The target is the DNA-entry nuclease of Heyndrickxia oleronia, or possibly one domain of it: MEEQVVYDKLGRMKYNPEFHENHNKPYTTKEIAYICKNFKVMPIKTLALSVGRTENAVRYLVDRLKRDDLFDFYLKHEL

The starting binder is a nanobody (VHH): QVQLVESGGGLVRTGGSLRLSCAASGSTSGPLNFKWYRQAPGLQREWIATISPEGETSYASSVEGRFTGSRENEETVYLYLNNLEPEDTAVYYCEVLATSLVEYYWGQGTQVTVSS

The two are predicted to dock like this:
């Protein structure tokens, strides 16, 4: 099986349908909470793959949540 | 796609009051975080209030004690403007972060004019 994995200038995997099945799909509240709870304890590459999204998408989500003071809301959200 | 509509602006004398509203419509799933901004002529846009999905409120120091935000429901918020001064003259905008889409949406704004 041929693996064609492309990385950007920062070493982050670009969109690849084999790894990013949820790319551009809306997030669910449970998914966001899962991301927030694991963001501090899981390597970002591992976390992004676990939710089927790119690192850039997960970083963008977390950045938006922190800027809008919502990160702690989701961190405390029941799964 | 989310649409925001602000309303309730108008002309009022110093010391007067207005109630602004912001209603979100369209395709949204998940909580909405509402923010109010205003922009006076020739000035930068200023954050003035935030209304969280749970209805918690916070305010810029310039309006605290005079302005009160409230959440009517998941898609509609109000901003009560009391003891208005000429310096409060601005276009007032609401902004929402649709967290499921990770997208910000803005309304067209509503004009508030405070005469002396």
């Amino acid at each position: 099986m041929e693996e064609q994995v492309v990385y950007d200038k920062l070493g982050r995997m670009k969109y690849n349908p084999e790894f990013h099945e949820n790319h551009n799909k809306p997030y669910t509240t449970k998914e966001i909470a899962y991301i927030c709870k694991n963001f501090k304890v899981m390597p970002i590459k591992t976390l992004a793959l676990s939710v089927g999204r790119t690192e850039n998408a997960v970083r963008y989500l977390v950045d938006r949540l922190k800027r809008d003071d919502l990160f702690d809301f989701y961190l405390k959200h029941e799964l | 796609q989310v649409q925001l509509v602000e309303s309730g602006g108008g002309l009022v004398r110093t010391g007067g009051s207005l109630r602004l509203s912001c209603a979100a419509s369209g395709s949204t799933s998940g909580p909405l975080n509402f923010k109010w901004y205003r922009q006076a002529p020739g000035l930068q846009r200023e954050w003035i209030a935030t209304i969280s999905p749970e209805g918690e409120t916070s305010y810029a120091s310039s309006v605290e004690g005079r302005f009160t935000g409230s959440r009517e429901n998941e898609e509609t918020v109000y901003l009560y403007l009391n003891n208005l001064e000429p310096e409060d003259t601005a276009v007032y905008y609401c902004e929402v972060l649709a967290t499921s889409l990770v997208e910000y949406y803005w309304g067209q704004g509503t004009q508030v004019t405070v005469s002396s």

Residues are numbered sequentially along each chain, not by an antibody scheme. The target's site combines a helical surface, including Y60, R64, D68, L70, F73 and Y74, with the stretch from P26 to T29. All structures and binding changes here come from a model's prediction of each interface, not from experiment. Each variant is compared with the parent sequence, the best design up to that point.

## Positions 31 and 99

Binder P31 in CDR1 and T99 in CDR3 both rest against target Y74, and T99 hydrogen-bonds to it. What happens with P31D and T99I together?

The pair is expected to enhance affinity greatly, and this variant becomes the parent sequence. D31 now supplies the hydrogen bond to target Y74, while I99 packs on target L70 and Y74. Binder K35 and L97 lose their packing on target D68. Better burial of a hydrophobic patch may explain the gain, though neither change is tested alone.

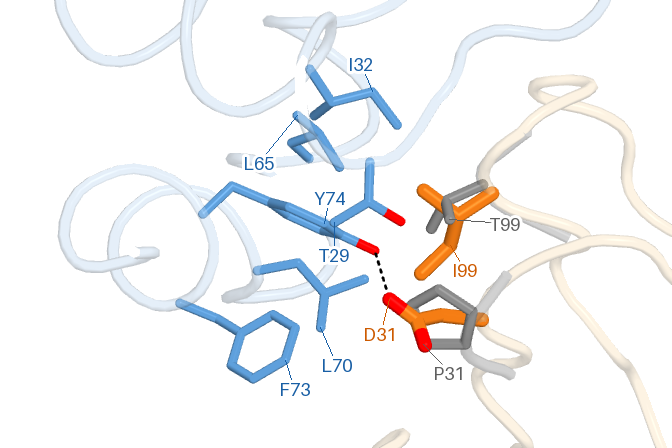
P31D and T99I near target L70 and Y74, with old side chains in gray, new ones in orange and target residues in blue. Dashes in these pictures mark polar contacts in a single prediction; the text counts only contacts that most of the models share.

## Position 99

Binder I99 lies against target L70 and Y74. How does the aromatic ring of I99Y fare there?

It is expected to reduce affinity sharply. The model finds no reliable binding pose, perhaps because tyrosine is too large and polar for this space.

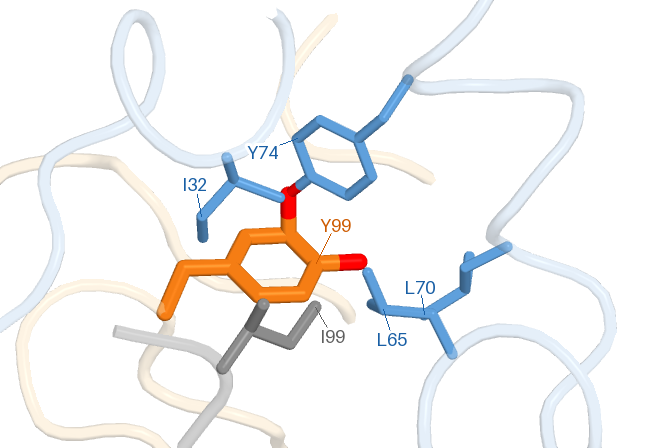
I99Y beside target I32, L65, L70 and Y74.

## Positions 35 and 100

Binder K35 forms a salt bridge with target D68, and the backbone of binder S100 hydrogen-bonds to that of target Y27. What follows from K35H with S100I?

A large reduction in affinity is expected, and the complex cannot be modelled with confidence. Histidine is shorter than lysine and mostly uncharged, so a lost salt bridge is a plausible cause, although S100I may contribute.

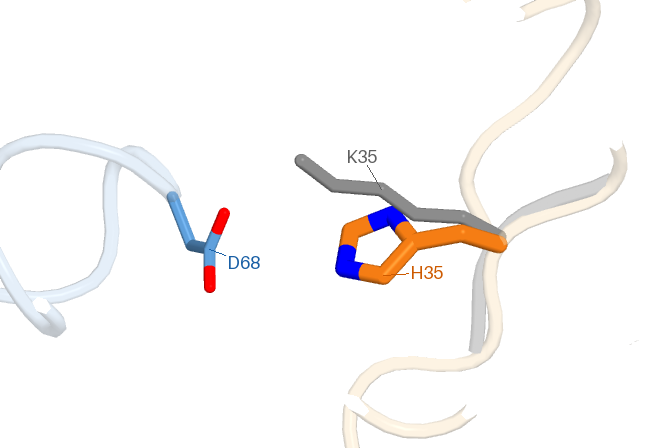
K35H near target D68, with the variant laid onto the parent's pose.

## Position 100

S100T adds a methyl group to the serine whose backbone pairs with target Y27. Does it matter?

Affinity is expected to stay about the same, so the parent keeps S100. T100 retains the backbone bond and packs on target Y27, apparently too small an addition to count.

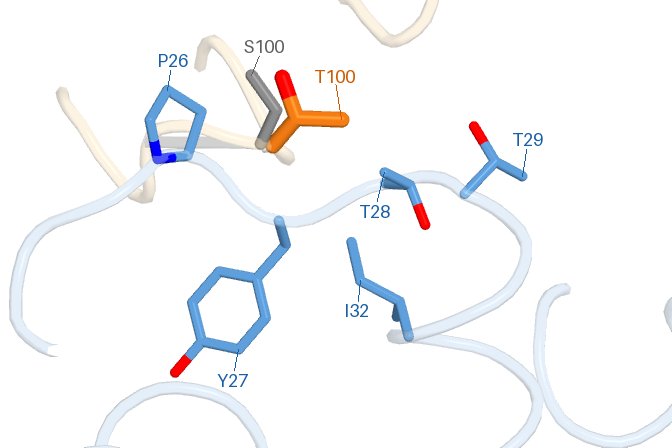
S100T alongside target P26 to T29 and I32.

## Positions 100 and 102

Binder V102 nestles among target Y27, Y60, L61 and R64. What if V102I is combined with S100Y, at the residue bonded to target Y27's backbone?

This variant is expected to reduce affinity. Y100 keeps the backbone bond, lies along target Y27, T28 and T29, and hydrogen-bonds to T29, while I102 touches the same residues as valine. These contacts do not explain the loss, and a richer set of contacts evidently need not mean a better design.

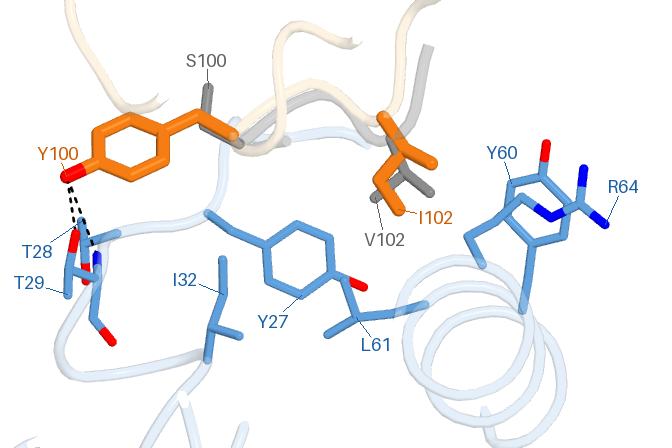
S100Y and V102I amid target Y27, T28, T29, Y60, L61 and R64.

## Position 31

Binder D31 hydrogen-bonds to target Y74. What does removing its side chain with D31G do?

Little change in affinity is expected, and D31 stays. Glycine makes no lasting contact with the target, which suggests that the bond to Y74 contributes little in this parent.

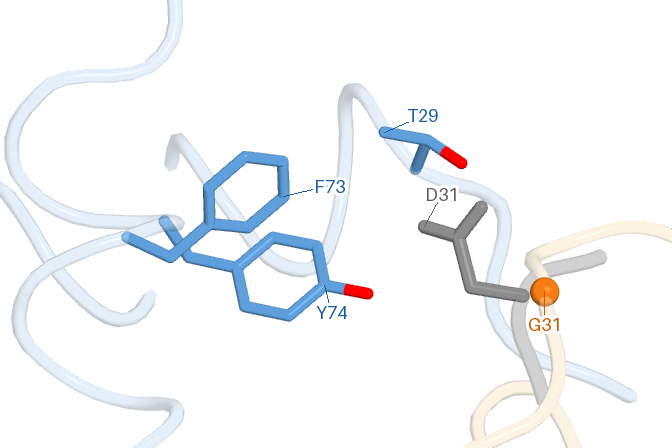
D31G near target T29, F73 and Y74.

## Leucine at position 100

Binder S100 still meets target Y27 only through its backbone. How does S100L compare?

Leucine is expected to enhance affinity and joins the parent sequence. L100 preserves the backbone bond and packs on target Y27 and T28, and binder K35 regains its packing on target D68. Leucine probably covers nonpolar surface that serine and threonine are too short to reach.

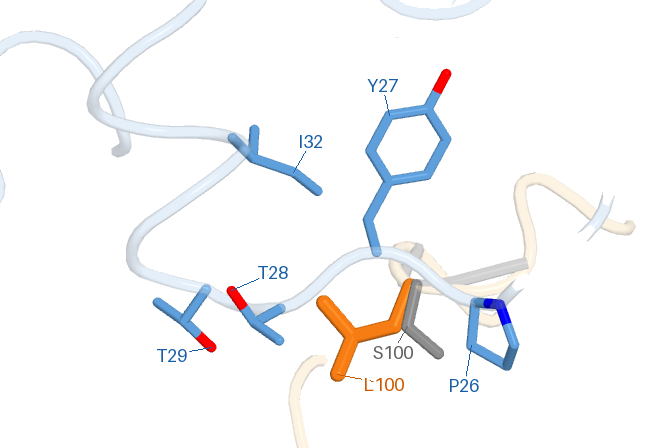
S100L alongside target P26 to T29 and I32.

## Position 31 in the new parent

With L100 in place, binder D31 hydrogen-bonds to target T29 as well as Y74. What does D31G do now?

This time it is expected to reduce affinity greatly, so D31 remains. G31 has no stable contact, and binder P53 loses its packing on target F73. Aspartate may matter more once it links T29 to Y74: the same change can have different effects in different parents.

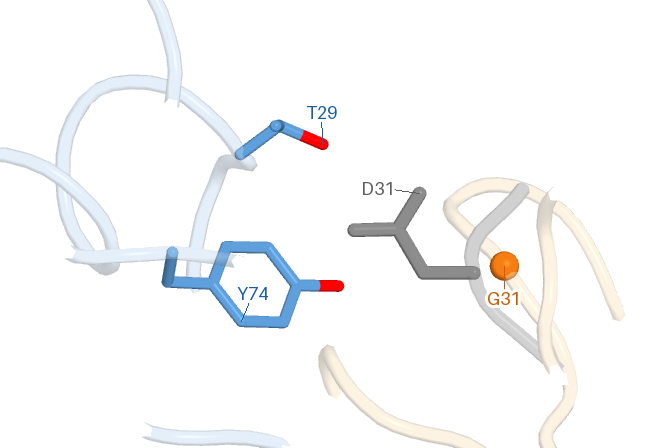
D31G near target T29 and Y74.

## Positions 33 and 35

In CDR1, N33 touches target L70, while K35 packs and pairs its charge with target D68. What comes of N33F with K35Y?

Affinity is expected to fall steeply, and no dependable pose emerges. Tyrosine cannot replace the salt bridge, and the rings may crowd the interface, but these effects cannot be separated.

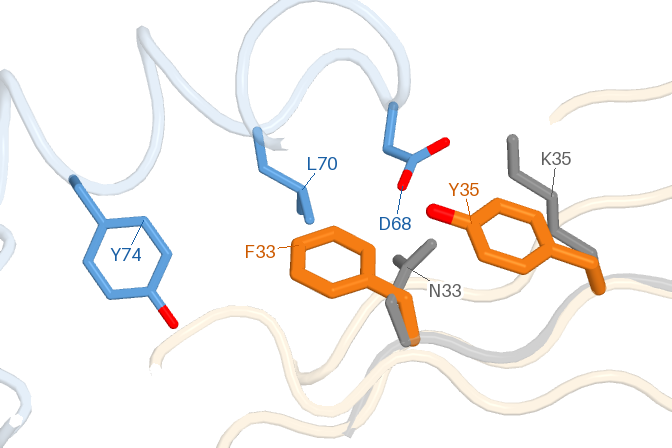
N33F and K35Y near target D68, L70 and Y74, with the variant laid onto the parent's pose.

## Alanine at position 31

D31A puts a methyl group in place of the side chain that bonds to target T29 and Y74. What is the effect?

The change is expected to reduce affinity markedly. A31 only grazes target Y74, and binder P53 again loses contact with target F73. Since alanine fails as glycine does in this parent, the missing carboxylate is a likelier cause than backbone flexibility.

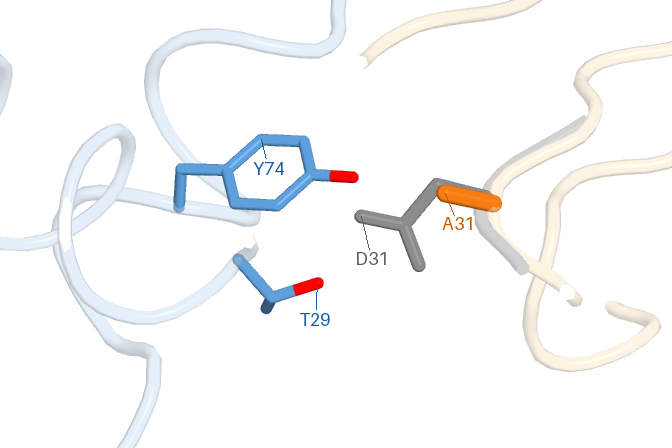
D31A near target T29 and Y74.

## Positions 31 and 104

Binder Y104 in CDR3 packs on target R64 and hydrogen-bonds to target D68, while binder D31 links target T29 and Y74. How do D31T and Y104P fare together?

They are expected to reduce affinity severely, leaving the binder's placement uncertain. Threonine may not reproduce aspartate's bonds, and proline removes the tyrosine ring and could distort the loop. Either might be responsible.

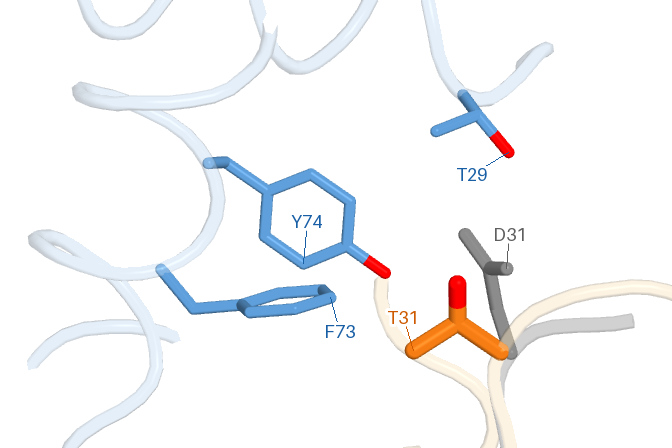
D31T near target T29, F73 and Y74, with the variant laid onto the parent's pose.

## Position 54

E54 in CDR2 lies against target F73. What does E54F make of that aromatic neighbor?

It is expected to leave affinity essentially unchanged and is not kept. F54 packs on target F73 and Y74, but binder P53 loses its contact with F73, so gain and loss may cancel.

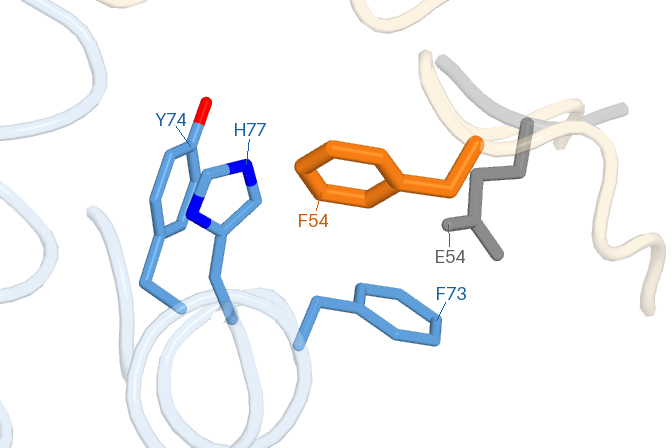
E54F beside target F73, Y74 and H77.

## Positions 52 and 54

Binder S52 in CDR2 has no regular contact with the target, and E54 still touches target F73. What about S52F with E54A?

Together they are expected to enhance affinity, and both enter the parent sequence. F52 packs on target D69 and L70, while A54 merely brushes target F73. The ring's new packing is a plausible source of the gain, but removing a negative charge near an acidic stretch of the target could also help.

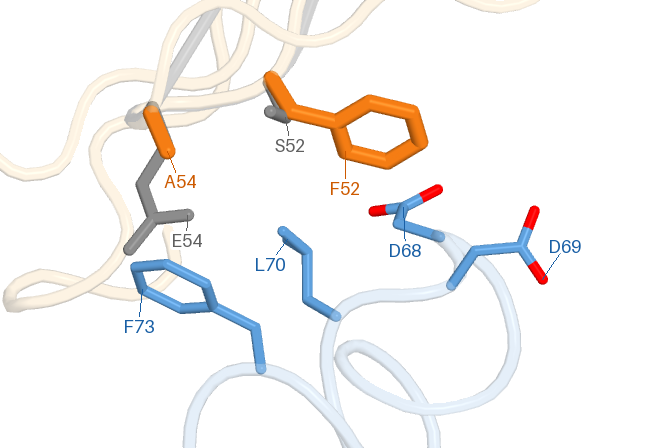
S52F and E54A near target D68, D69, L70 and F73.

## Positions 99 and 101

Binder I99 sits on target L70 and Y74, and binder L101 on target P26. What happens when I99L and L101I exchange these isomers?

A large reduction in affinity is expected. Both residues keep their partners, and binder D31 even gains packing on target T29, so the contacts offer no explanation. Side-chain branching may matter at one or both positions.

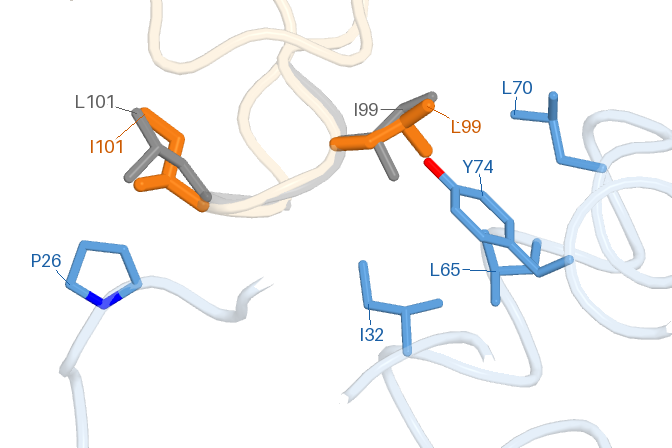
I99L and L101I near target P26, I32, L65, L70 and Y74.

## Positions 31 and 97

Binder L97 in CDR3 only skims target D68 and L70, and binder D31 bonds to target T29 and Y74. How does L97F fare with D31P, which restores the original proline?

The combination is expected to reduce affinity. F97 packs on target L70 and binder Y104 on target D68, but P31 hardly reaches target Y74 and binder P53 loses L70. Binder E95 also comes close to the like charge of target D68. That repulsion and the lost hydrogen bonds may outweigh the added packing.

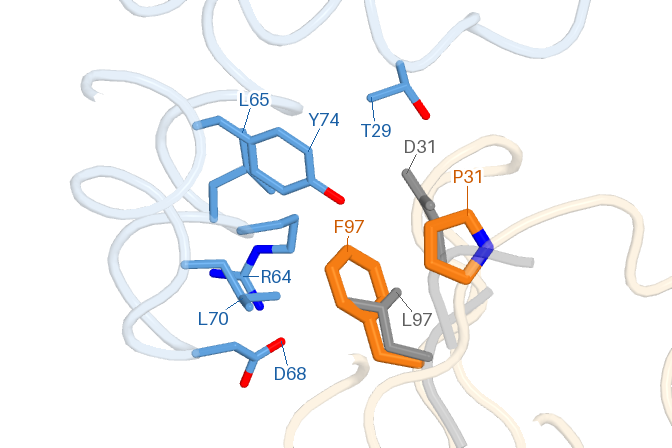
D31P and L97F near target T29, D68, L70 and Y74.

## Glutamine at 35, tryptophan at 100

Binder K35 holds its salt bridge to target D68, and binder L100 lies along target Y27 and T28. What results from K35Q with L100W?

The variant is expected to reduce affinity greatly, and the model settles on no trustworthy pose. Glutamine lacks the positive charge, and tryptophan may be too bulky. Every replacement of K35 fares this way, though always alongside another change.

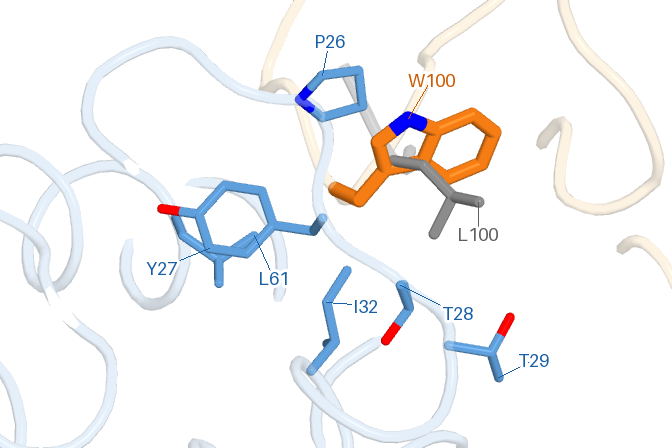
L100W near target P26 to T29, I32 and L61, with the variant laid onto the parent's pose.

## What the target favors

The best design carries P31D, S52F, E54A, T99I and S100L. Its interface is modelled with confidence, and it is expected to bind far more tightly than the starting nanobody.

Its sequence is: QVQLVESGGGLVRTGGSLRLSCAASGSTSGDLNFKWYRQAPGLQREWIATIFPAGETSYASSVEGRFTGSRENEETVYLYLNNLEPEDTAVYYCEVLAILLVEYYWGQGTQVTVSS

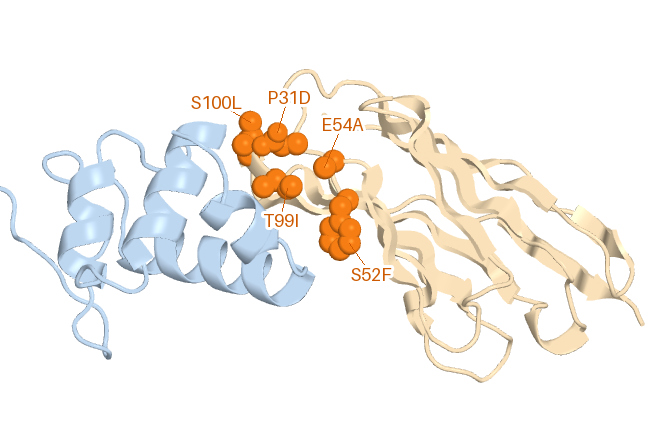
The final complex, with the target in pale blue, the binder in pale orange and side chains that differ from the start as orange spheres.

The predictions favor hydrophobic cover around target L70, F73 and Y74, supplied by binder I99, F52 and P53, with N33 alongside. Along target P26 to T28, they favor leucine at binder position 100, with its backbone bond to Y27 intact and L101 beside it. Binder V102 fits against target Y27, Y60 and R64.

Polar contacts frame this packing. Aspartate at binder position 31 links target T29 and Y74, while binder K35 and Y104 meet target D68 with a positive charge and a hydrogen bond. Position 54 appears more tolerant.

The predictions argue against tyrosine at 99 and against trimming D31 once L100 is present. Less certainly, because the changes come in pairs, they also disfavor replacing K35, proline at 104, large aromatics at 100 and exchanging the isomers at 99 and 101.